# Mutations in a minibinder against LptE

The target is the LPS assembly lipoprotein LptE from Hyphomicrobiales.

Target sequence: MSLLVSACGFTPLYAPHGQDIGIVSTLASIAVQAPNDSVNRALRISLEDKLHANGLAAPQYTLVLTSALTKSDVALQQDTEVTRSNLTLRTTFNLQNLETGETEYQAKAFGIVAYNRVTSEFANIIAERDAEARVANQVAQEIHTKLAIYFERLTSQQGAS

Starting binder: DDDIIRDIERRIRFLQRLLEGNEDGDDGDDFFGDYMSEEQRDEVREDLDEYQELLEEYKRQQQ

The two are predicted to dock like this:
């Protein structure tokens, strides 16, 4: 008489936006791995903040970042002093499912910022560090967007059955 | 809610500003439009096309 346990929805989902809650929880379960240099550290911190990944729960995914930072000077005219430098950050990210060990999603993101050079070397160090943080934040936002899209589509496919 | 659509629209605006060039960089971010290489411009155009298609897909789903 007590064999009906598996049939009924003992944990039914009644939230009208349960997909959004599930995506937020899934994004928070991502462990970000990045190299230890300054721009990659800024990228990791910015992305962890956007994902709401606090590291307290065991992760379900690992996100492996591989980045290339390019700096170039932008001259306005010949014989004009260089007044701006541009930073481009290109990152490839791989989302690995820790249970299966498989890469489920791989994509790219990039950001581009500029900053002005001045005569003070200390001010230039600060400006360059600020530019690195700005470009890292652009890339982190794009990665977060692409991950949210990936999981939203994955959840929609599962909900369709 | 529509956080994904808002994020896609934000990225589209960023990419469009990169392609429009520096002369109209009023008070916005430090864009360098005219100084992007042709390879960078092609990369930005391809990314823009991808996000515009994503936006259209999401808008159809809302109907």

All structures and effects on binding described here are computed predictions, not laboratory measurements.

## D1K/V44W

Q: How does the starting binder respond to lysine at its N-terminus and tryptophan in helix 2?

A: The mutant scores far below it. Binder Val44 rests against target Phe110, and the larger Trp44 also reaches target Ile112. Binder Lys1 gains a salt bridge to target Asp20. These added contacts leave the drop unexplained, and the starting design remains the current lead.

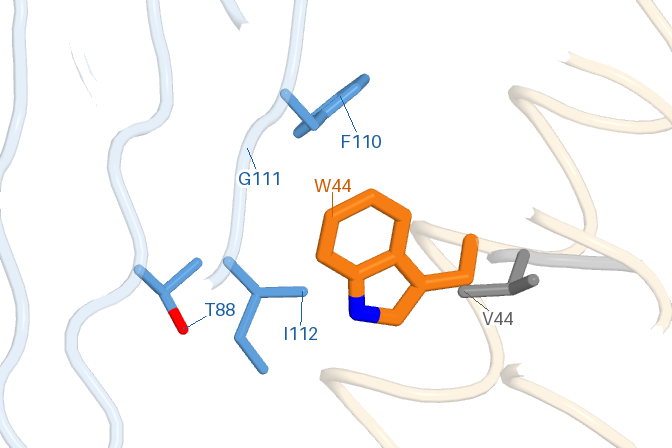
V44W, with the old side chain gray, the new one orange, and target Thr88, Phe110, Gly111 and Ile112 blue. In every panel, a dashed line is a polar contact in that particular model; some don't hold up in repeat predictions, and the text doesn't count them.

## L15V/L18E/L54K/Q61A

Q: What happens when three helical leucines and Gln61 are replaced?

A: The calculation strongly disfavors this mutant and cannot place it reliably. In helix 1 of the current lead, Leu15 and Leu18 cover target Phe110 and Ile112. Shortening one and charging the other may spoil that hydrophobic fit, though the helix 2 mutations could also contribute.

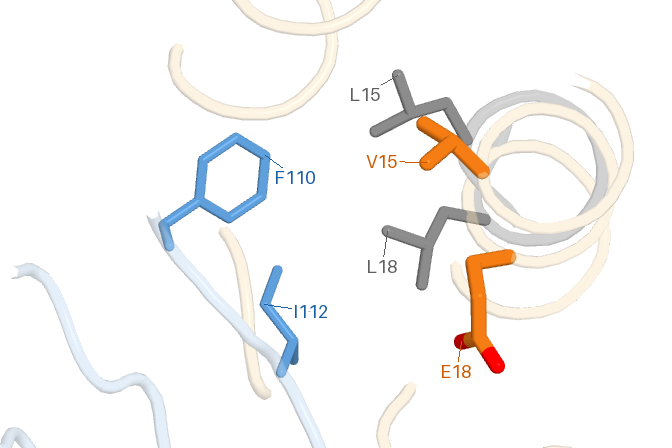
L18E/L15V laid onto the earlier pose, beside target Phe110 and Ile112.

## Y35F/E43W

Q: Does it help to pair phenylalanine in the loop with tryptophan in helix 2?

A: No, the pair is predicted to be deleterious. Binder Phe35 keeps the contact with target Val74 and extends to Asn86 and Ile112. Binder Trp43 lies against target Arg90 and Phe110 but cannot form Glu43's salt bridge to Arg90, a loss that may outweigh the extra packing.

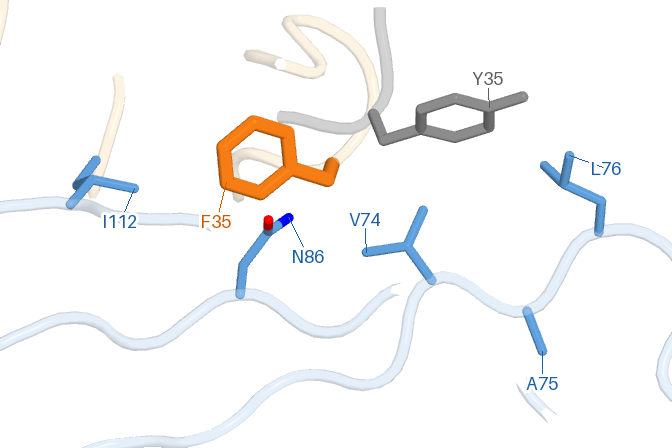
Y35F among target Val74, Leu76, Asn86 and Ile112.

## R11I/V44L/Y58Q/Q61H

Q: What follows from exchanging Arg11 in helix 1 for isoleucine, alongside three helix 2 mutations?

A: Binding is predicted to weaken greatly, with no dependable placement. Isoleucine cannot reproduce binder Arg11's hydrogen bond to the target Phe110 backbone or its salt bridge to Glu142. The binder also loses the Tyr58 ring that lay against target Ile149 and Glu152. Either loss could matter.

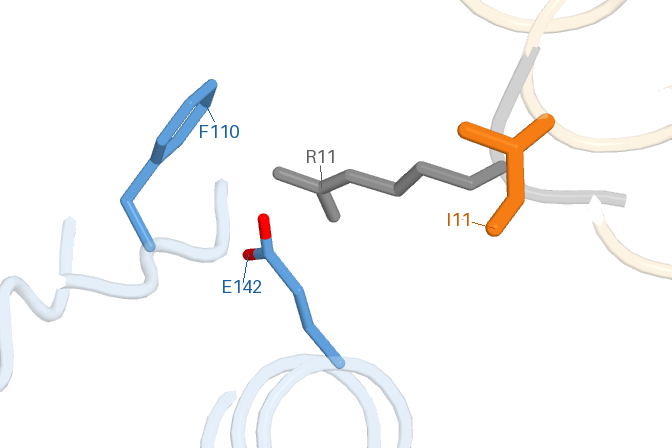
R11I overlaid on the earlier pose, with target Phe110 and Glu142.

## I4F/F32L/Q40R/E57D

Q: How do these mutations across both helices and the loop fare?

A: They score far below the current lead, and the binding mode becomes uncertain. Binder Phe4 may fit poorly where Ile4 met target Ala148, Ile149 and Glu152. Binder Arg40 might also repel target Arg90, but no cause is isolated.

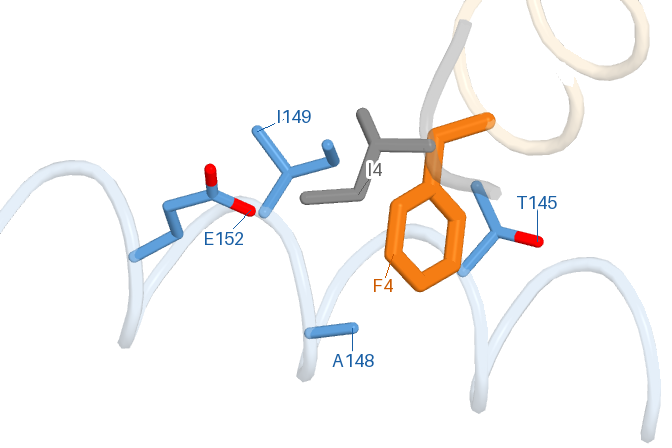
I4F with target Thr145, Ala148, Ile149 and Glu152.

## F31Y/F32W

Q: What do larger aromatics do in the binder's loop?

A: They are predicted to be neutral. Both original phenylalanines only graze target Arg84. Binder Trp32 now meets target Ala114, while binder Tyr31 finds no lasting partner, suggesting that these rings contribute little.

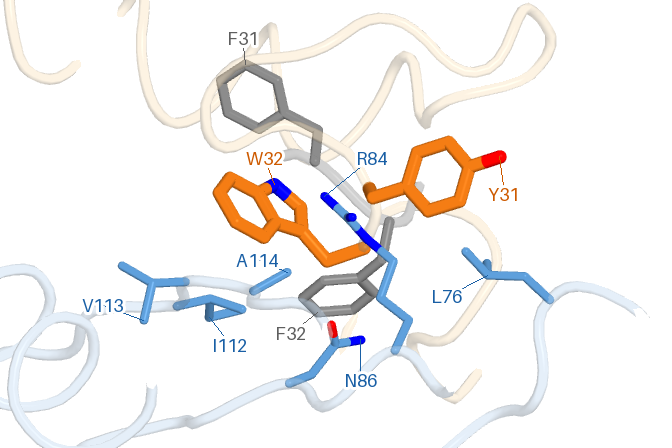
F32W/F31Y with target Arg84, Ile112, Val113 and Ala114.

## D1S/D47H

Q: What is the effect of replacing aspartates at the N-terminus and in helix 2?

A: The mutant is predicted to be beneficial and becomes the current lead. Binder Asp47 lay against target Phe110 with its negative charge near Glu142. His47 keeps the packing without that repulsion, a plausible source of the gain. However, binder Ser1, which brushes target Glu152, arrives with it. The pose also shifts, letting binder Asp7 and Arg11 hydrogen bond to target Gln141 and Gln138, respectively.

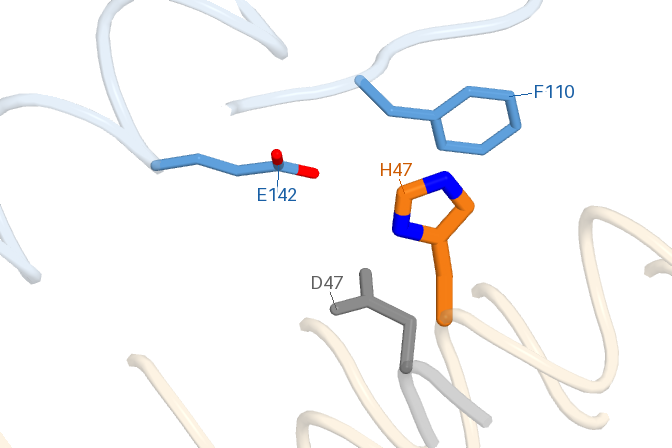
D47H beside target Phe110 and Glu142.

## D30P/M36L/Y51Q/Q61E

Q: How do two loop mutations combine with Gln51 and Glu61 in helix 2?

A: The calculation favors them, so all four join D1S/D47H in the current lead. Binder Glu61 turns a glancing contact with target Arg153 into a salt bridge. Binder Gln51 hydrogen bonds to target Glu142, where tyrosine had leaned against Glu142 and Lys146, although binder Arg11 loses its salt bridge there. The loop's Pro30 and Leu36 make little contact, so better polar pairing along helix 2 seems the likelier explanation.

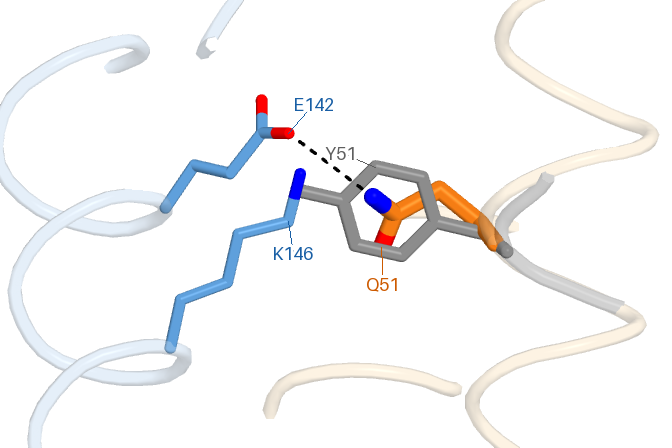
Y51Q beside target Glu142 and Lys146.

## I4Y/F31L/L36M/E57D

Q: What if tyrosine enters helix 1, the loop changes and Glu57 is shortened?

A: The mutant scores about level with the current lead. Binder Tyr4 retains contact with target Ala148 and Ile149 and adds Thr145, so an aromatic ring can fit here. Binder Asp57 loses the salt bridge to target Arg153, and both loop positions remain peripheral.

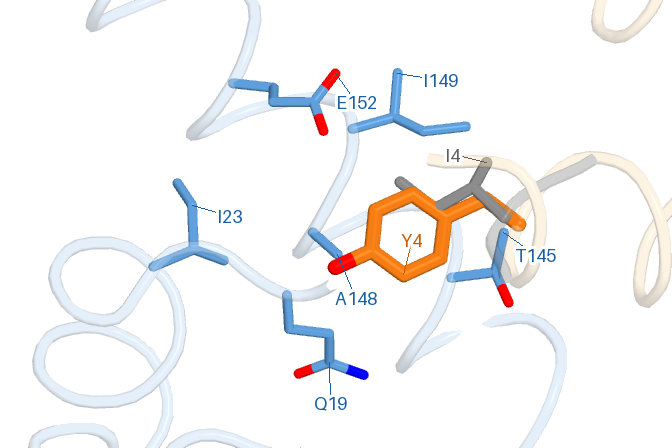
I4Y among target Thr145, Ala148, Ile149 and Glu152.

## D7L/I8K/E57Y/E61R

Q: How does a shift toward positive charge in both helices play out?

A: It is predicted to be strongly deleterious, and no reliable complex emerges. Binder Glu57 and Glu61 had both paired with target Arg153, which Arg61 might repel. Binder Leu7 cannot hydrogen bond to target Gln141 as aspartate did, and binder Lys8 puts a charge where isoleucine met target Thr145. These costs may add up.

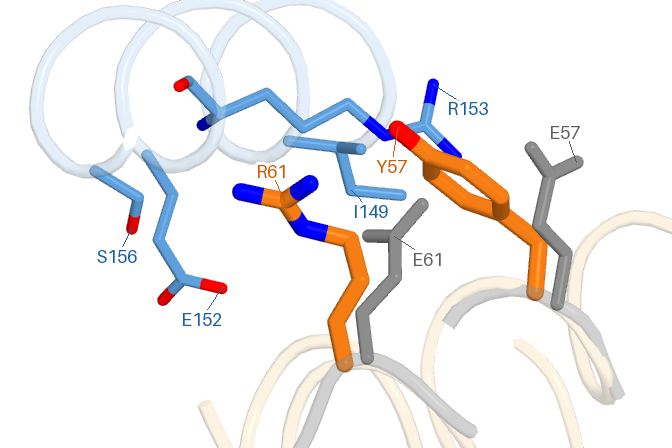
E57Y/E61R laid onto the earlier pose, near target Ile149, Glu152 and Arg153.

## D3E/Y35F/E57Q/E61K

Q: What about glutamine and lysine at binder positions 57 and 61, with conservative mutations at 3 and 35?

A: Predicted binding hardly changes. The salt bridges to target Arg153 disappear, and binder Lys61 sits against it despite their like charges. Binder Phe35 adds contact with target Leu76. Either gains elsewhere compensate or these bridges matter only modestly.

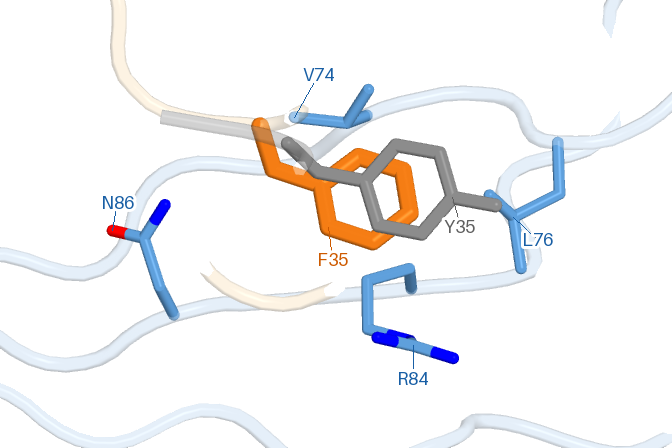
Y35F with target Val74, Leu76, Arg84 and Asn86.

## F31P/Q40E

Q: Do a loop proline and an extra acid in helix 2 make a difference?

A: The calculation shows no clear preference. Binder Glu40, similar in shape to glutamine, preserves the hydrogen bonds to target Ser72 and Asn86. The backbone of binder Pro31 gains a hydrogen bond to target Arg84 without evident benefit.

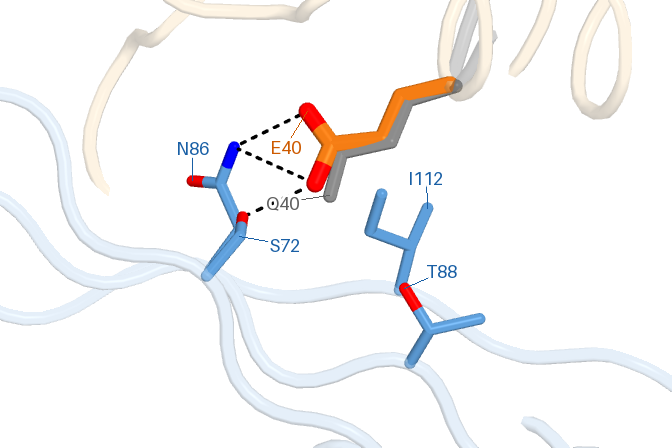
Q40E near target Ser72, Asn86, Thr88 and Ile112.

## R11K/L54R

Q: What results from lysine at 11 in helix 1 and arginine at 54 in helix 2?

A: The mutant scores far below the current lead and cannot be positioned with confidence. Lysine keeps binder Arg11's charge but lacks its branched head, suited to bonding with both target Gln138 and the Phe110 backbone. Binder Arg54 also brings positive charge to where leucine met target Lys146 and Ile149. Either could be responsible.

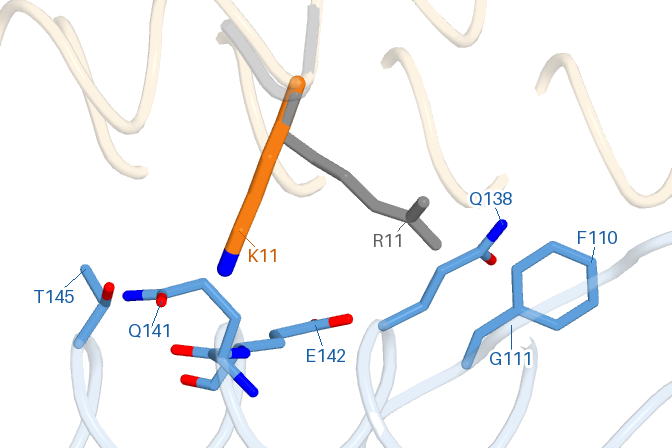
R11K overlaid on the earlier pose, with target Phe110, Gln138 and Glu142.

## D3L/D7N/Y35E/E57D

Q: What if helix 1 loses two acids, the loop gains one and Glu57 is shortened?

A: The combination is predicted to be neutral. Binder Glu35 still touches target Val74 and forms a salt bridge with Arg84. This may offset the lost bonds from binder positions 7 and 57 to target Gln141 and Arg153.

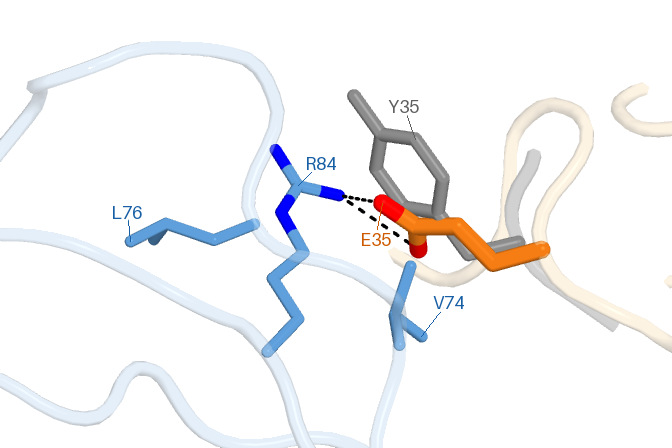
Y35E beside target Val74, Leu76 and Arg84.

## P30Q/Y35D

Q: How does the loop handle glutamine at 30 and aspartate at 35?

A: The mutant roughly ties with the current lead. Binder Asp35 trades contact with target Val74 for a salt bridge to Arg84, which also bonds to the backbone of binder Gln30. Polar pairing apparently can stand in for aromatic packing here.

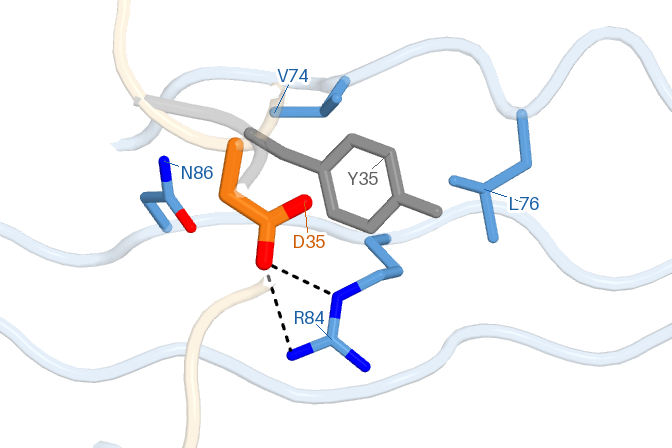
Y35D with target Val74, Leu76, Arg84 and Asn86.

## I4T/E57D

Q: What comes of a smaller side chain in each helix?

A: The pair is neither favored nor disfavored. Binder Thr4 keeps target Ile149 but loses Ala148, and binder Asp57 only skims target Arg153. Binder Arg11 gives up its hydrogen bonds and settles against target Glu142, so those particular bonds seem dispensable.

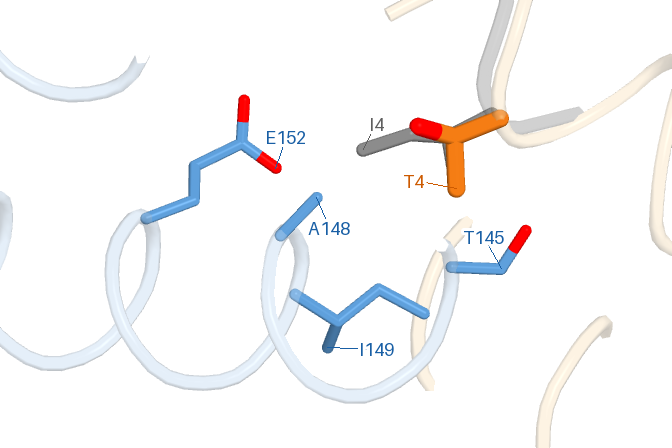
I4T near target Thr145, Ala148, Ile149 and Glu152.

## F32Y/Y35E/Q40S/L54Q

Q: How do these polar replacements in the loop and helix 2 compare with the current lead?

A: They score about the same. Binder Ser40 loses the hydrogen bonds to target Ser72 and Asn86, while binder Glu35 pairs with target Arg84. Binder Gln54 preserves leucine's contacts with target Lys146 and Ile149, suggesting that an uncharged polar residue is acceptable there.

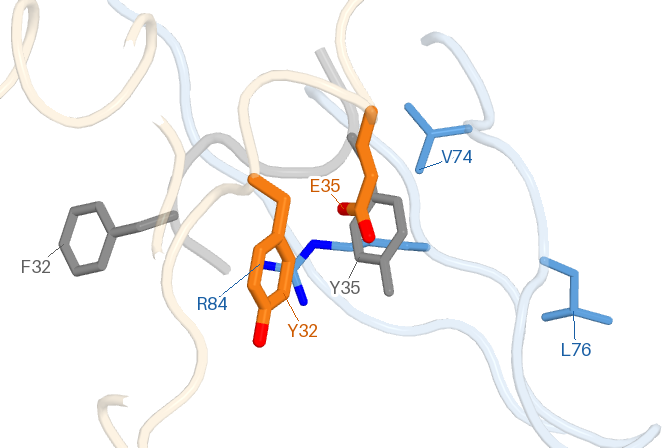
Y35E/F32Y with target Val74, Leu76 and Arg84.

## R11Q/Q51P/E57Y/E61D

Q: What happens with glutamine at 11 and three helix 2 mutations, including a proline?

A: They are predicted to weaken binding sharply. Binder Gln11 touches target Glu142 but lacks arginine's hydrogen bonds. Binder Pro51, Tyr57 and Asp61 all disengage, giving up bonds to target Glu142 and Arg153. Proline, which lacks a backbone amide hydrogen, may also distort the helix.

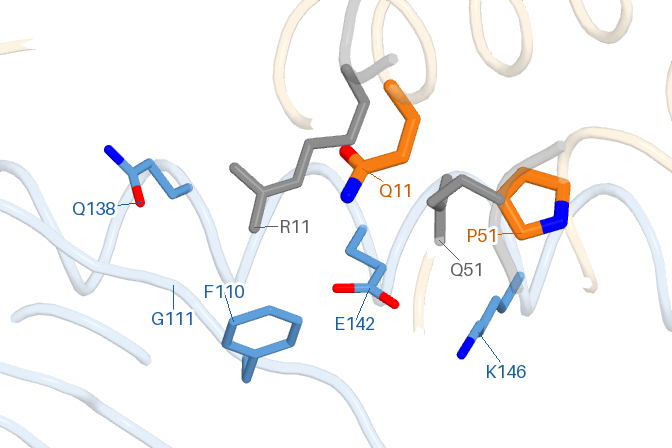
R11Q/Q51P with target Phe110, Gln138, Glu142 and Lys146.

## F31I/F32E/E43S/V44M

Q: What does replacing the loop phenylalanines together with Glu43 and Val44 in helix 2 do?

A: The calculation disfavors it. Binder Ile31 gains contact with target Val113 and Ala114, and binder Met44 stays against target Phe110. Binder Ser43, however, loses that ring and makes only a hydrogen bond to target Arg90. The missing salt bridge may be the cost, as with E43W, though extra bulk at 44 could contribute.

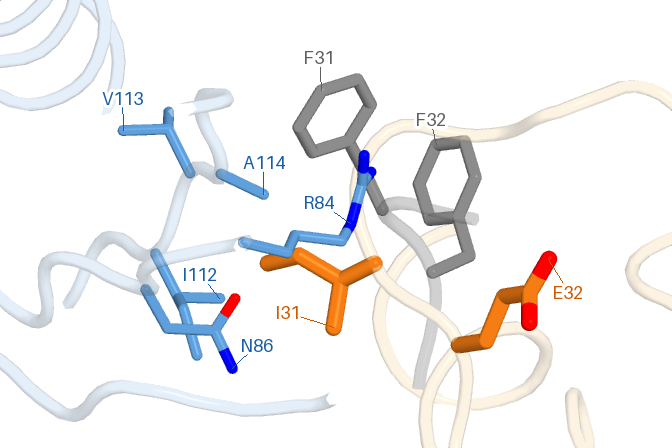
F31I/F32E, with the old binder laid onto the new pose, near target Arg84, Val113 and Ala114.

## D1S/D30P/M36L/D47H/Y51Q/Q61E

The best design overall carries these six mutations, scores above the starting binder and has a confidently predicted interface.

Final sequence: SDDIIRDIERRIRFLQRLLEGNEDGDDGDPFFGDYLSEEQRDEVREHLDEQQELLEEYKREQQ

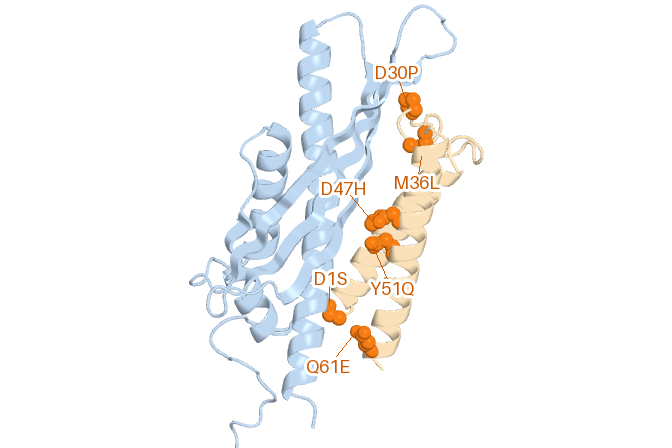
The final complex, with the target pale blue, the binder pale orange and side chains that differ from the start as orange spheres.

## What LptE wants from a binder

The predictions favor nonpolar packing surrounded by matched polar groups. Binder Val44 and His47 cover target Phe110, while binder Ile4, Ile8, Phe14, Leu54 and Tyr58 line the target helix from Gln138 to Glu152. Near target Glu142, hydrogen-bonding partners such as binder His47 and Gln51 are favored, apparently over an acid at 47, although binder Glu50 is accommodated nearby while pairing with target Lys146.

They also favor keeping binder Arg11, the compact Val44, and Glu43 opposite target Arg90. Every mutant that changes one of these scores lower, though always alongside other mutations. Glutamates at binder positions 57 and 61 suit target Arg153 but appear replaceable. The loop is permissive, with position 35 accepting an aromatic or an acid near target Arg84.

On the evidence of combined mutations, the calculations advise against positive charge at binder position 54, proline within helix 2, and shrinking or charging Leu15 and Leu18. Extra contacts alone do not assure stronger predicted binding.